User: The target is a glyoxalase/fosfomycin resistance/dioxygenase domain-containing protein from Bacillota, and the binder is an antibody Fv.

Target: MQNKVRIMLYVSDVMQHAMFWQENFQADIVEEIDLQEGYKNIVLGLAPTIELSLFDKAFITKYSPEVADNVPSLMLYRTDFFELHERMAQAMEIVEVNGTQTFAFPDPDGHYFVVAKG

Starting design: VH: EVQLVQSGAEVKKPGESLKISCKGSGYDFTRYGIGWVRQMPGKGLEWMGIIFPRGSDARYSPSFQGQVTISADKSITTAYLQWSSLKASDTAMYYCARRDKSFGGGLAYWGQGTLVTVSS VL: DIVMTQTPLSSPVTLGQPASISCRSSQSSSSEVLKYVLSWLQQRPGQPPRLLIYKASNRASGVPDRFSGSGAGTDFTLKISRVEAEDVGVYYCMQNFLNRITFGGGTKVEIK

Predicted structure:
């Protein structure tokens, strides 16, 4: 077992978002947990020590309202940068920031993240 | 000008293999995905899948996963759709189309179609 | 997969009269991005499909201004303000979310 980071995303549809991350980032499911009232928590592997943990926002609003509006800001460094940009129909134009090529993209809920050339 | 030119019509028997082609010209072939669309006689359009030539990255509709192989050869700017064993139900028109990110992932350029007939 | 449901299945129209085609997505609460990947295609008899509208409301090059697209969320509409003989054919909506394009079932426009 090694140290790792787990990043929480609170989303409108856990399965839809899991599919989004799997399709675009090859983020395989590493854990799936049944919660109360039929809710599910799905954990995805983004990188060897970085995971995304998807919770239904309705579940979090009900049981942990103090964090329900938290939204992480992520910059994802990818070696497949150009391939990913082409695959993702909703990806914004490539811009250069301080010598690094980047683009923004929305997730299914319209929350934006950034990909940087690795 | 952007063109997608498909291979000619095919008449085949069940159990035979087939590989049809879509040659792109007038653009940088590695910058765009090439999708395949089936249209059975008298029916609507069905998405089969797409190849992204830069990384040789093929993505399939669930209905076609394991049923066909989609590939590309960058050196001759050509995408392929392939069956290892044809069925009579594979009788259809097959189109290739280039996916354009500037058109919201819309299919702005289409091949002329390849009619595949599979019958005993 | 996202299911795209078109209505009507057939739209017989008198020349010069309007036609309206509806496309509804099964995609639920996250539909804010769907309009950016929503397209309309036209397929004239015996021809390959042709892009008409992209990003829900933008006309592709060479498409007459009698064609217009609108909509947001899960509901989208293609309108032909005055149907001409050359507009006969089948119209499809399509979405391109997650590299998994799905098409509507098609709407046949014909002159009555």
């Amino acid at each position: 077992m090694q140290n790792k980071v787990r990043i929480m995303l609170y989303v409108s549809d856990v399965m839809q978002h899991a599919m989004f991350w799997q399709e675009n980032f090859q983020a395989d499911i590493v854990e799936e947990i049944d919660l109360q009232e039929g809710y599910k928590n799905i954990v995805l592997g983004l990188a060897p020590t970085i995971e995304l943990s998807l919770f239904d926002k309705a579940f979090i609003t009900k049981y942990s309202p103090e964090v329900a509006d938290n939204v992480p800001s992520l910059m994802l460094y990818r070696t497949d940068f150009f391939e990913l940009h082409e695959r993702m129909a909703q990806a914004m134009e490539i811009v250069e920031v301080n010598g690094t090529q980047t683009f923004a993209f929305p997730d299914p809920d319209g929350h934006y993240f950034v990909v940087a050339k690795g | 000008e952007v063109q997608l030119v498909q291979s000619g019509a095919e008449v085949k028997k069940p159990g035979e293999s087939l590989k049809i082609s879509c040659k792109g010209s007038g653009y940088d072939f590695t910058r765009y995905g090439i999708g395949w669309v089936r249209q059975m006689p008298g029916k609507g359009l069905e998405w089969m899948g797409i190849i992204f030539p830069r990384g040789s990255d093929a993505r399939y509709s669930p209905s076609f996963q394991g049923q066909v192989t989609i590939s590309a050869d960058k050196s001759i700017t050509t995408a392929y759709l392939q069956w290892s064993s044809l069925k009579a139900s594979d009788t259809a028109m097959y189109y290739c189309a280039r996916r354009d990110k500037s058109f919201g992932g819309g299919l702005a350029y289409w091949g002329q179609g390849t009619l595949v007939t599979v019958s005993s | 997969d996202i299911v795209m449901t078109q209505t009507p299945l057939s739209s017989p129209v008198t020349l010069g009269q309007p036609a309206s085609i509806s496309c509804r997505s099964s995609q639920s609460s996250s539909s804010e991005v769907l309009k950016y990947v929503l397209s309309w295609l036209q397929q004239r008899p015996g021809q390959p499909p042709r892009l008409l509208i992209y990003k829900a409301s933008n006309r592709a090059s060479g498409v007459p201004d009698r064609f217009s697209g609108s909509g947001a969320g899960t509901d989208f509409t293609l309108k032909i303000s005055r149907v001409e003989a050359e507009d006969v054919g089948v119209y499809y909506c399509m979405q391109n979310f997650l590299n998994r394009i799905t098409f509507g079932g098609g709407t046949k426009v014909e002159i009555k």

How does this design sit on the target?

Model: Every structure and binding effect described here is computed rather than measured. Numbering runs sequentially along each chain.

Heavy-chain Phe52, Arg54, Arg99 and Lys101 lie along the target's helix and loop from Phe82 to Ala91, and heavy-chain Asp57 forms a salt bridge with target Arg87. Heavy-chain Arg59 and light-chain Arg100 both pair with target Glu23. The light chain also covers target Met19, Phe20, Pro106 and Pro108 and hydrogen-bonds to Ser12 and Gln16. This is the initial baseline, the best design so far, against which each replacement is judged.

User: What does heavy-chain G104W do?

Model: It is predicted to weaken binding greatly. Gly104, in CDR-H3, only grazes target Ala89, and with tryptophan the complex cannot be modelled reliably. There may be no room for so large a ring.

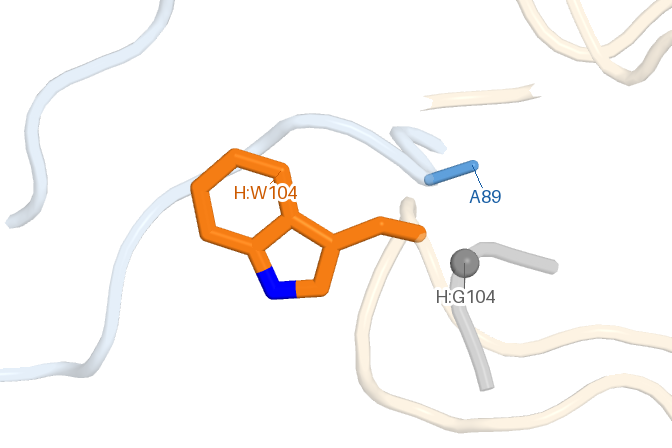
Heavy-chain G104W is overlaid on the earlier pose near target Ala89, with the old residue gray, the new one orange and the target blue. These views use one predicted model apiece and draw its polar contacts as dashes; only those that persist from model to model count as bonds in the text.

User: And heavy-chain D57S?

Model: This replacement is predicted to weaken binding. Serine lacks the charge that pairs Asp57, in CDR-H2, with target Arg87. That is the likely cost, although the new pose is uncertain.

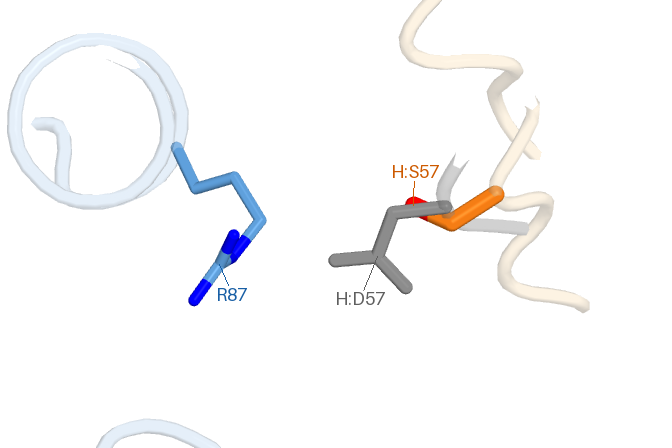
Heavy-chain D57S is shown with target Arg87.

User: What about light-chain F97Y?

Model: Predicted binding is about the same, so the baseline stays. Either ring at this CDR-L3 position rests against target Pro108, suggesting that the hydroxyl adds little. Heavy-chain Lys101 gains a hydrogen bond to the backbone of target Met88, without evident benefit.

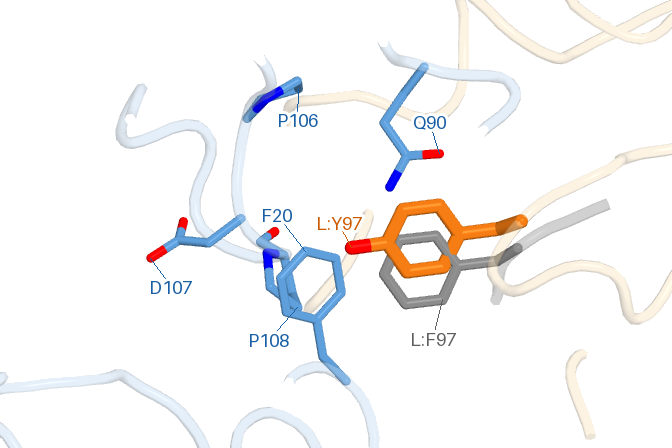
Light-chain F97Y appears with target Phe20, Gln90 and Pro108.

User: How do light-chain Q27K and V33L fare together?

Model: The pair is predicted to weaken binding. In the baseline's CDR-L1, Gln27 hydrogen-bonds to target Gln16 and Val33 sits against target Pro106. The new design has no dependable pose, and either replacement could be responsible.

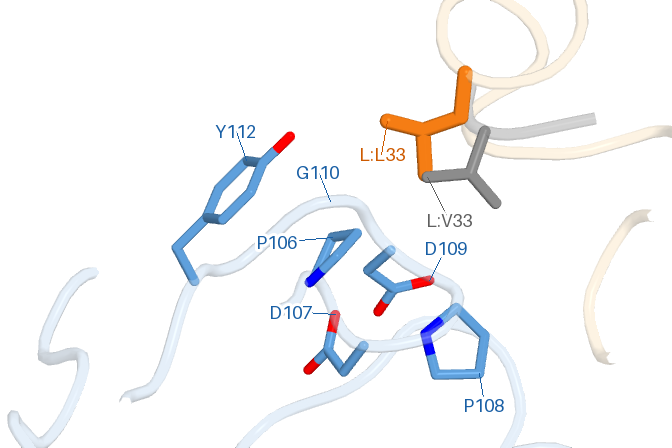
Light-chain V33L is shown near target Pro106, Pro108 and Tyr112.

User: What happens with heavy-chain R59W?

Model: Binding is predicted to hold steady, and the baseline keeps arginine. Arg59, in CDR-H2, forms a salt bridge and a hydrogen bond with target Glu23 but lies near the like charge of target Arg87. Tryptophan lies against both, perhaps making up in packing what it loses in polar bonds.

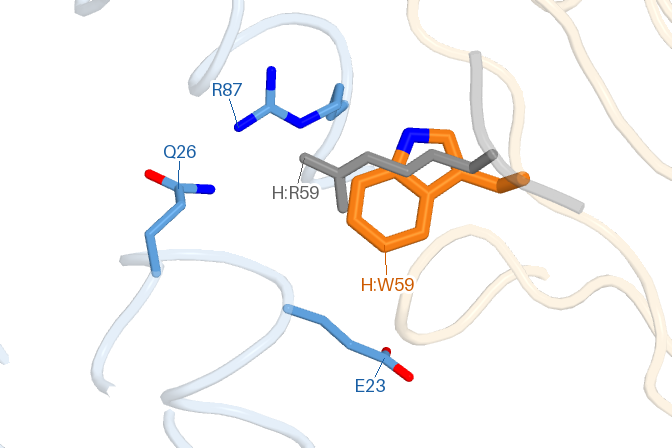
Heavy-chain R59W is drawn with target Glu23, Gln26 and Arg87.

User: And heavy-chain R54H with K101N?

Model: Together they are predicted to weaken binding. Arg54 in CDR-H2 normally lies against target Phe82 and Glu83, and Lys101 in CDR-H3 against target His85 and Ala91. Shorter side chains may not reach, but the pose is uncertain and the two effects cannot be separated.

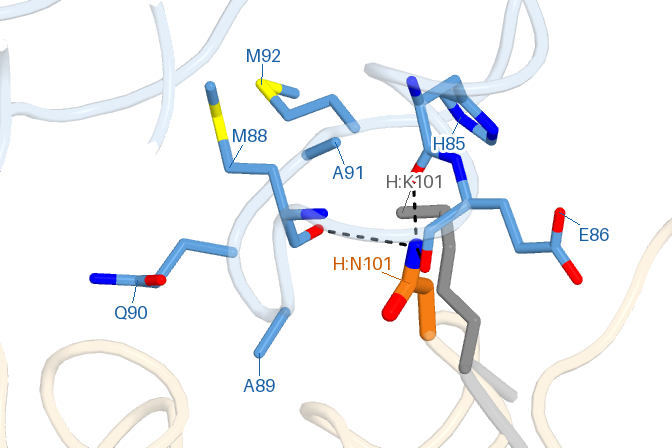
Heavy-chain K101N appears beside the target stretch from His85 to Met92.

User: What does light-chain Y36L do?

Model: It is predicted to strengthen binding, and this design becomes the baseline. Tyr36 in CDR-L1 has no consistent target contact, while leucine brushes target Pro106 and Tyr112. Light-chain Arg100 also loses its packing with target Met19. These contacts hardly explain the gain, though a smaller side chain may help the loop settle.

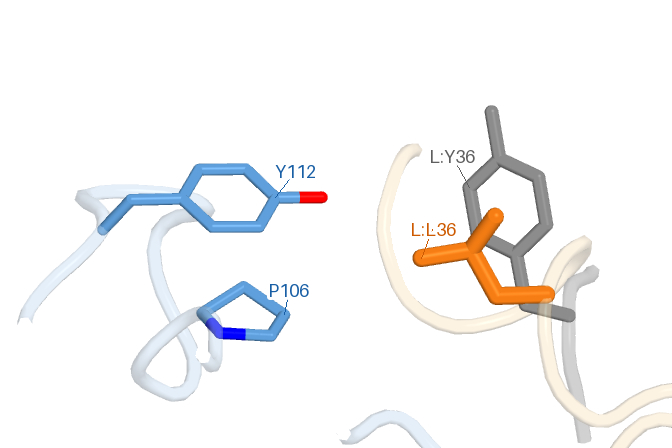
Light-chain Y36L is shown with target Pro106 and Tyr112.

User: How about heavy-chain Y32F with light-chain S30G?

Model: Predicted binding is essentially unchanged, and neither is kept. Heavy-chain position 32, in CDR-H1, loses a faint contact with target Glu86. Light-chain Ser30 in this baseline hydrogen-bonds to the backbone of target Pro108, whereas glycine only skims that area. Light-chain Arg100 regains target Met19, possibly compensating.

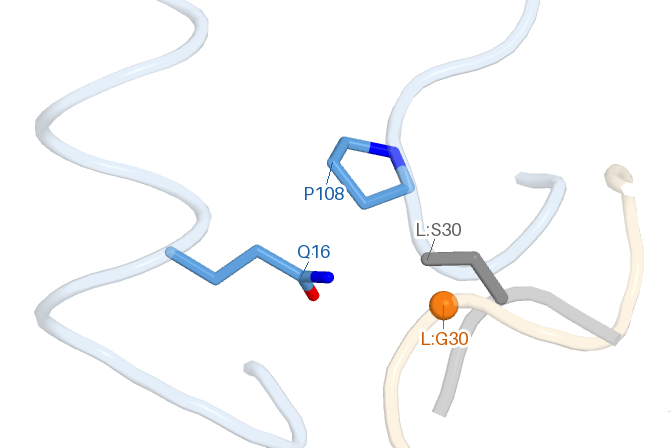
Light-chain S30G is drawn with target Gln16 and Pro108.

User: And heavy-chain Y32H with P53L?

Model: This design is predicted to strengthen binding, so both replacements enter the baseline. His32 grazes target Glu86 as tyrosine does, and Leu53 in CDR-H2 adds a light touch there that proline lacks. Heavy-chain Lys101 shifts its hydrogen bonding from the backbone of target His85 and Glu86 to that of Ala91, while heavy-chain Arg54 loses packing with target Glu83. The loops may fit better overall, but neither replacement can take the credit alone.

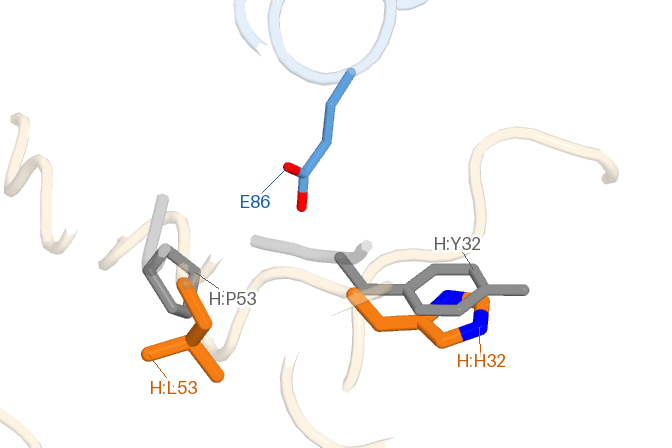
Heavy-chain Y32H and P53L appear with target Glu86.

User: What about heavy-chain G33Y with light-chain V33F?

Model: They are predicted to weaken binding sharply. Heavy-chain Gly33, in CDR-H1, hydrogen-bonds through its backbone to target Glu86, whereas tyrosine presses against Glu86 and Arg87. Light-chain position 33 trades target Pro106 for Phe20, Gln90, Asp107 and Pro108. Despite this added contact, target Arg87 loses its salt bridge with heavy-chain Asp57 and its packing with heavy-chain Phe52. One or both new rings probably displace useful neighbors.

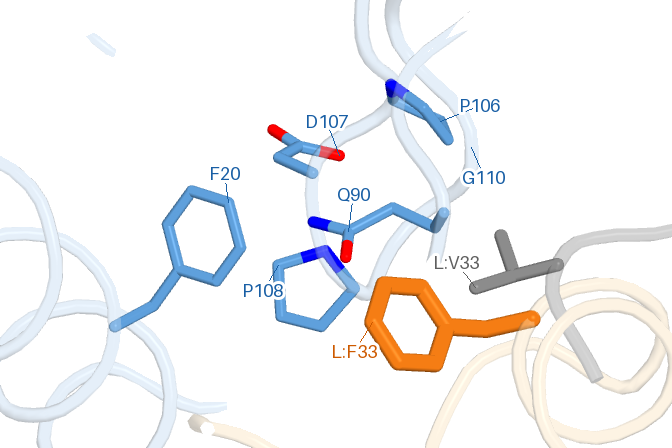
Light-chain V33F is shown among target Phe20, Gln90, Pro106, Asp107 and Pro108.

User: What does heavy-chain R59D do?

Model: The replacement is predicted to weaken binding. In the current baseline, Arg59 lies against target Arg87 despite their like charges. Aspartate makes no lasting contact, perhaps because it is too short.

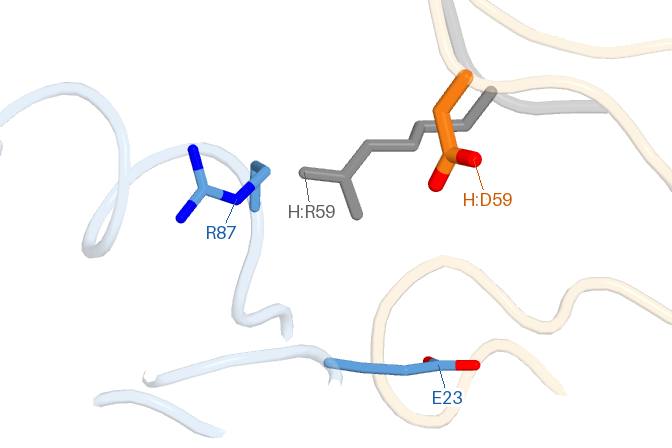
Heavy-chain R59D is drawn with target Glu23 and Arg87.

User: And light-chain S29F?

Model: Phenylalanine is predicted to strengthen binding and joins the baseline. Ser29 in CDR-L1 only brushes target Gln16, Pro108 and Asp109, while the ring settles against Pro108, a common pairing for aromatics and proline. Light-chain Ser28 and Ser30 gain backbone hydrogen bonds to target Gln16 and Pro108 respectively, suggesting that the ring anchors the loop.

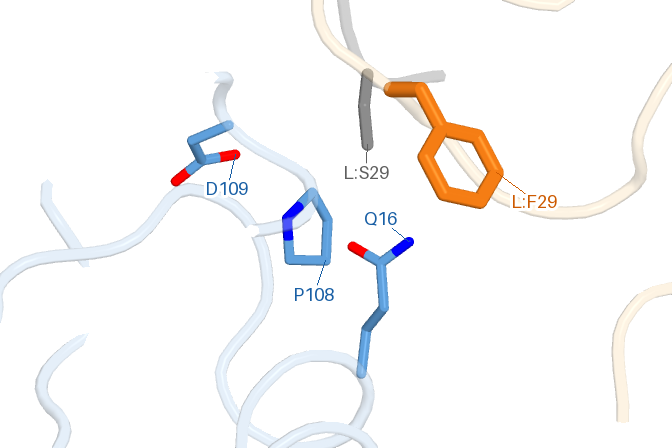
Light-chain S29F appears with target Gln16, Pro108 and Asp109.

User: How does heavy-chain R59E fare?

Model: It is predicted to weaken binding. Glutamate swaps arginine's packing against target Arg87 for a salt bridge, and light-chain Leu98 loses its packing with target Met19. Since tryptophan is tolerated and both acids do worse, packing here seems to matter more than complementing that charge.

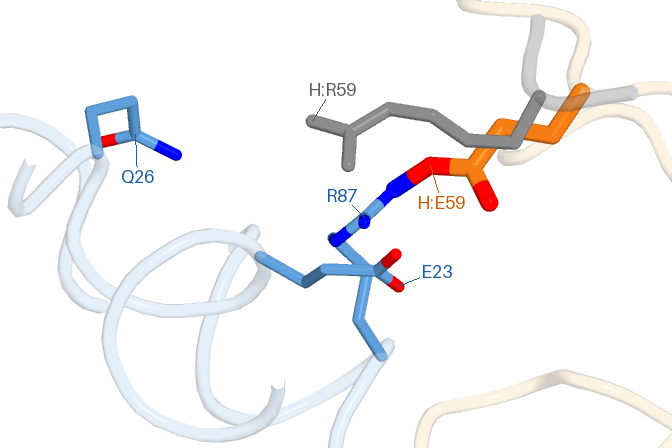
Heavy-chain R59E is shown with target Glu23, Gln26 and Arg87.

User: What about heavy-chain R54I with light-chain F29S?

Model: This combination is predicted to weaken binding. Heavy-chain Ile54 keeps arginine's contacts with target Phe82 and Glu83 and adds Glu86. Light-chain Ser29 still meets target Pro108, but its neighbors lose a hydrogen bond to target Gln16 and packing with Asp109. Undoing S29F plausibly contributes, while the effect of R54I alone is unknown.

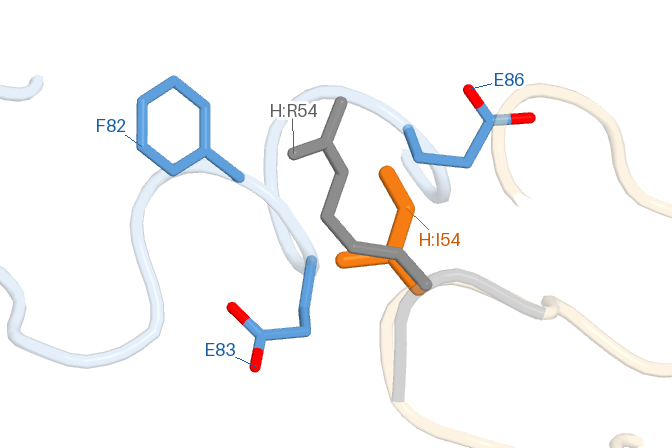
Heavy-chain R54I is drawn with target Phe82, Glu83 and Glu86.

User: And heavy-chain G33H?

Model: Histidine is predicted to weaken binding. It hydrogen-bonds to target Glu86 and lies against it, in place of glycine's backbone bond. Heavy-chain Arg54 gains a salt bridge to that glutamate, but heavy-chain Phe52 loses its packing there, so the added bulk may disturb the fit.

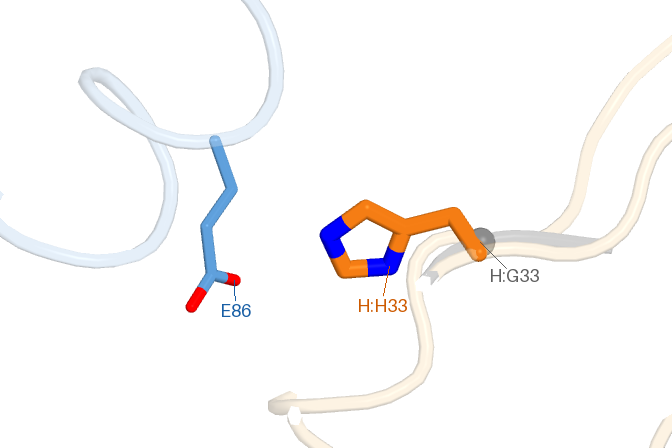
Heavy-chain G33H appears beside target Glu86.

User: Which design ranks best overall?

Model: The one carrying heavy-chain Y32H and P53L with light-chain Y36L and S29F. Together these are predicted to strengthen binding greatly over the start, and the interface is modelled with confidence.

Its sequence: VH: EVQLVQSGAEVKKPGESLKISCKGSGYDFTRHGIGWVRQMPGKGLEWMGIIFLRGSDARYSPSFQGQVTISADKSITTAYLQWSSLKASDTAMYYCARRDKSFGGGLAYWGQGTLVTVSS VL: DIVMTQTPLSSPVTLGQPASISCRSSQSFSSEVLKLVLSWLQQRPGQPPRLLIYKASNRASGVPDRFSGSGAGTDFTLKISRVEAEDVGVYYCMQNFLNRITFGGGTKVEIK

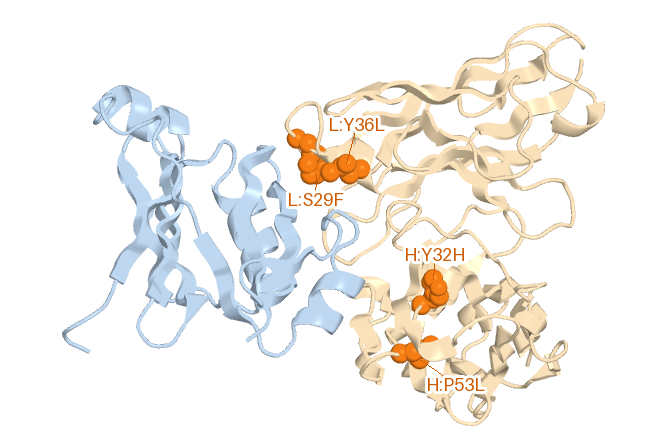
The whole complex shows the target in pale blue, the binder in pale orange and the side chains that differ from the start as orange spheres.

User: What does this target want from a binder?

Model: The predictions favor a close fit around target Glu86 and Arg87, supplied by the heavy chain's tiny Gly33, aromatic Phe52, acidic Asp57, hydrogen-bonding Arg99 and a large side chain at 59. Heavy-chain His32 and Leu53 are favored as a pair, while the long Arg54 and Lys101 reach target Phe82 and His85.

On the light chain, they favor aromatic rings at 29 and 97 against target Pro108, leucine at 36 against target Gln90, and Leu98 over target Met19 and Phe20. Light-chain Gln27 and Arg100 provide polar partners for target Gln16 and Glu23.

They disfavor bulky rings at heavy-chain 33 and 104, acids at heavy-chain 59, and loss of the acid at heavy-chain 57.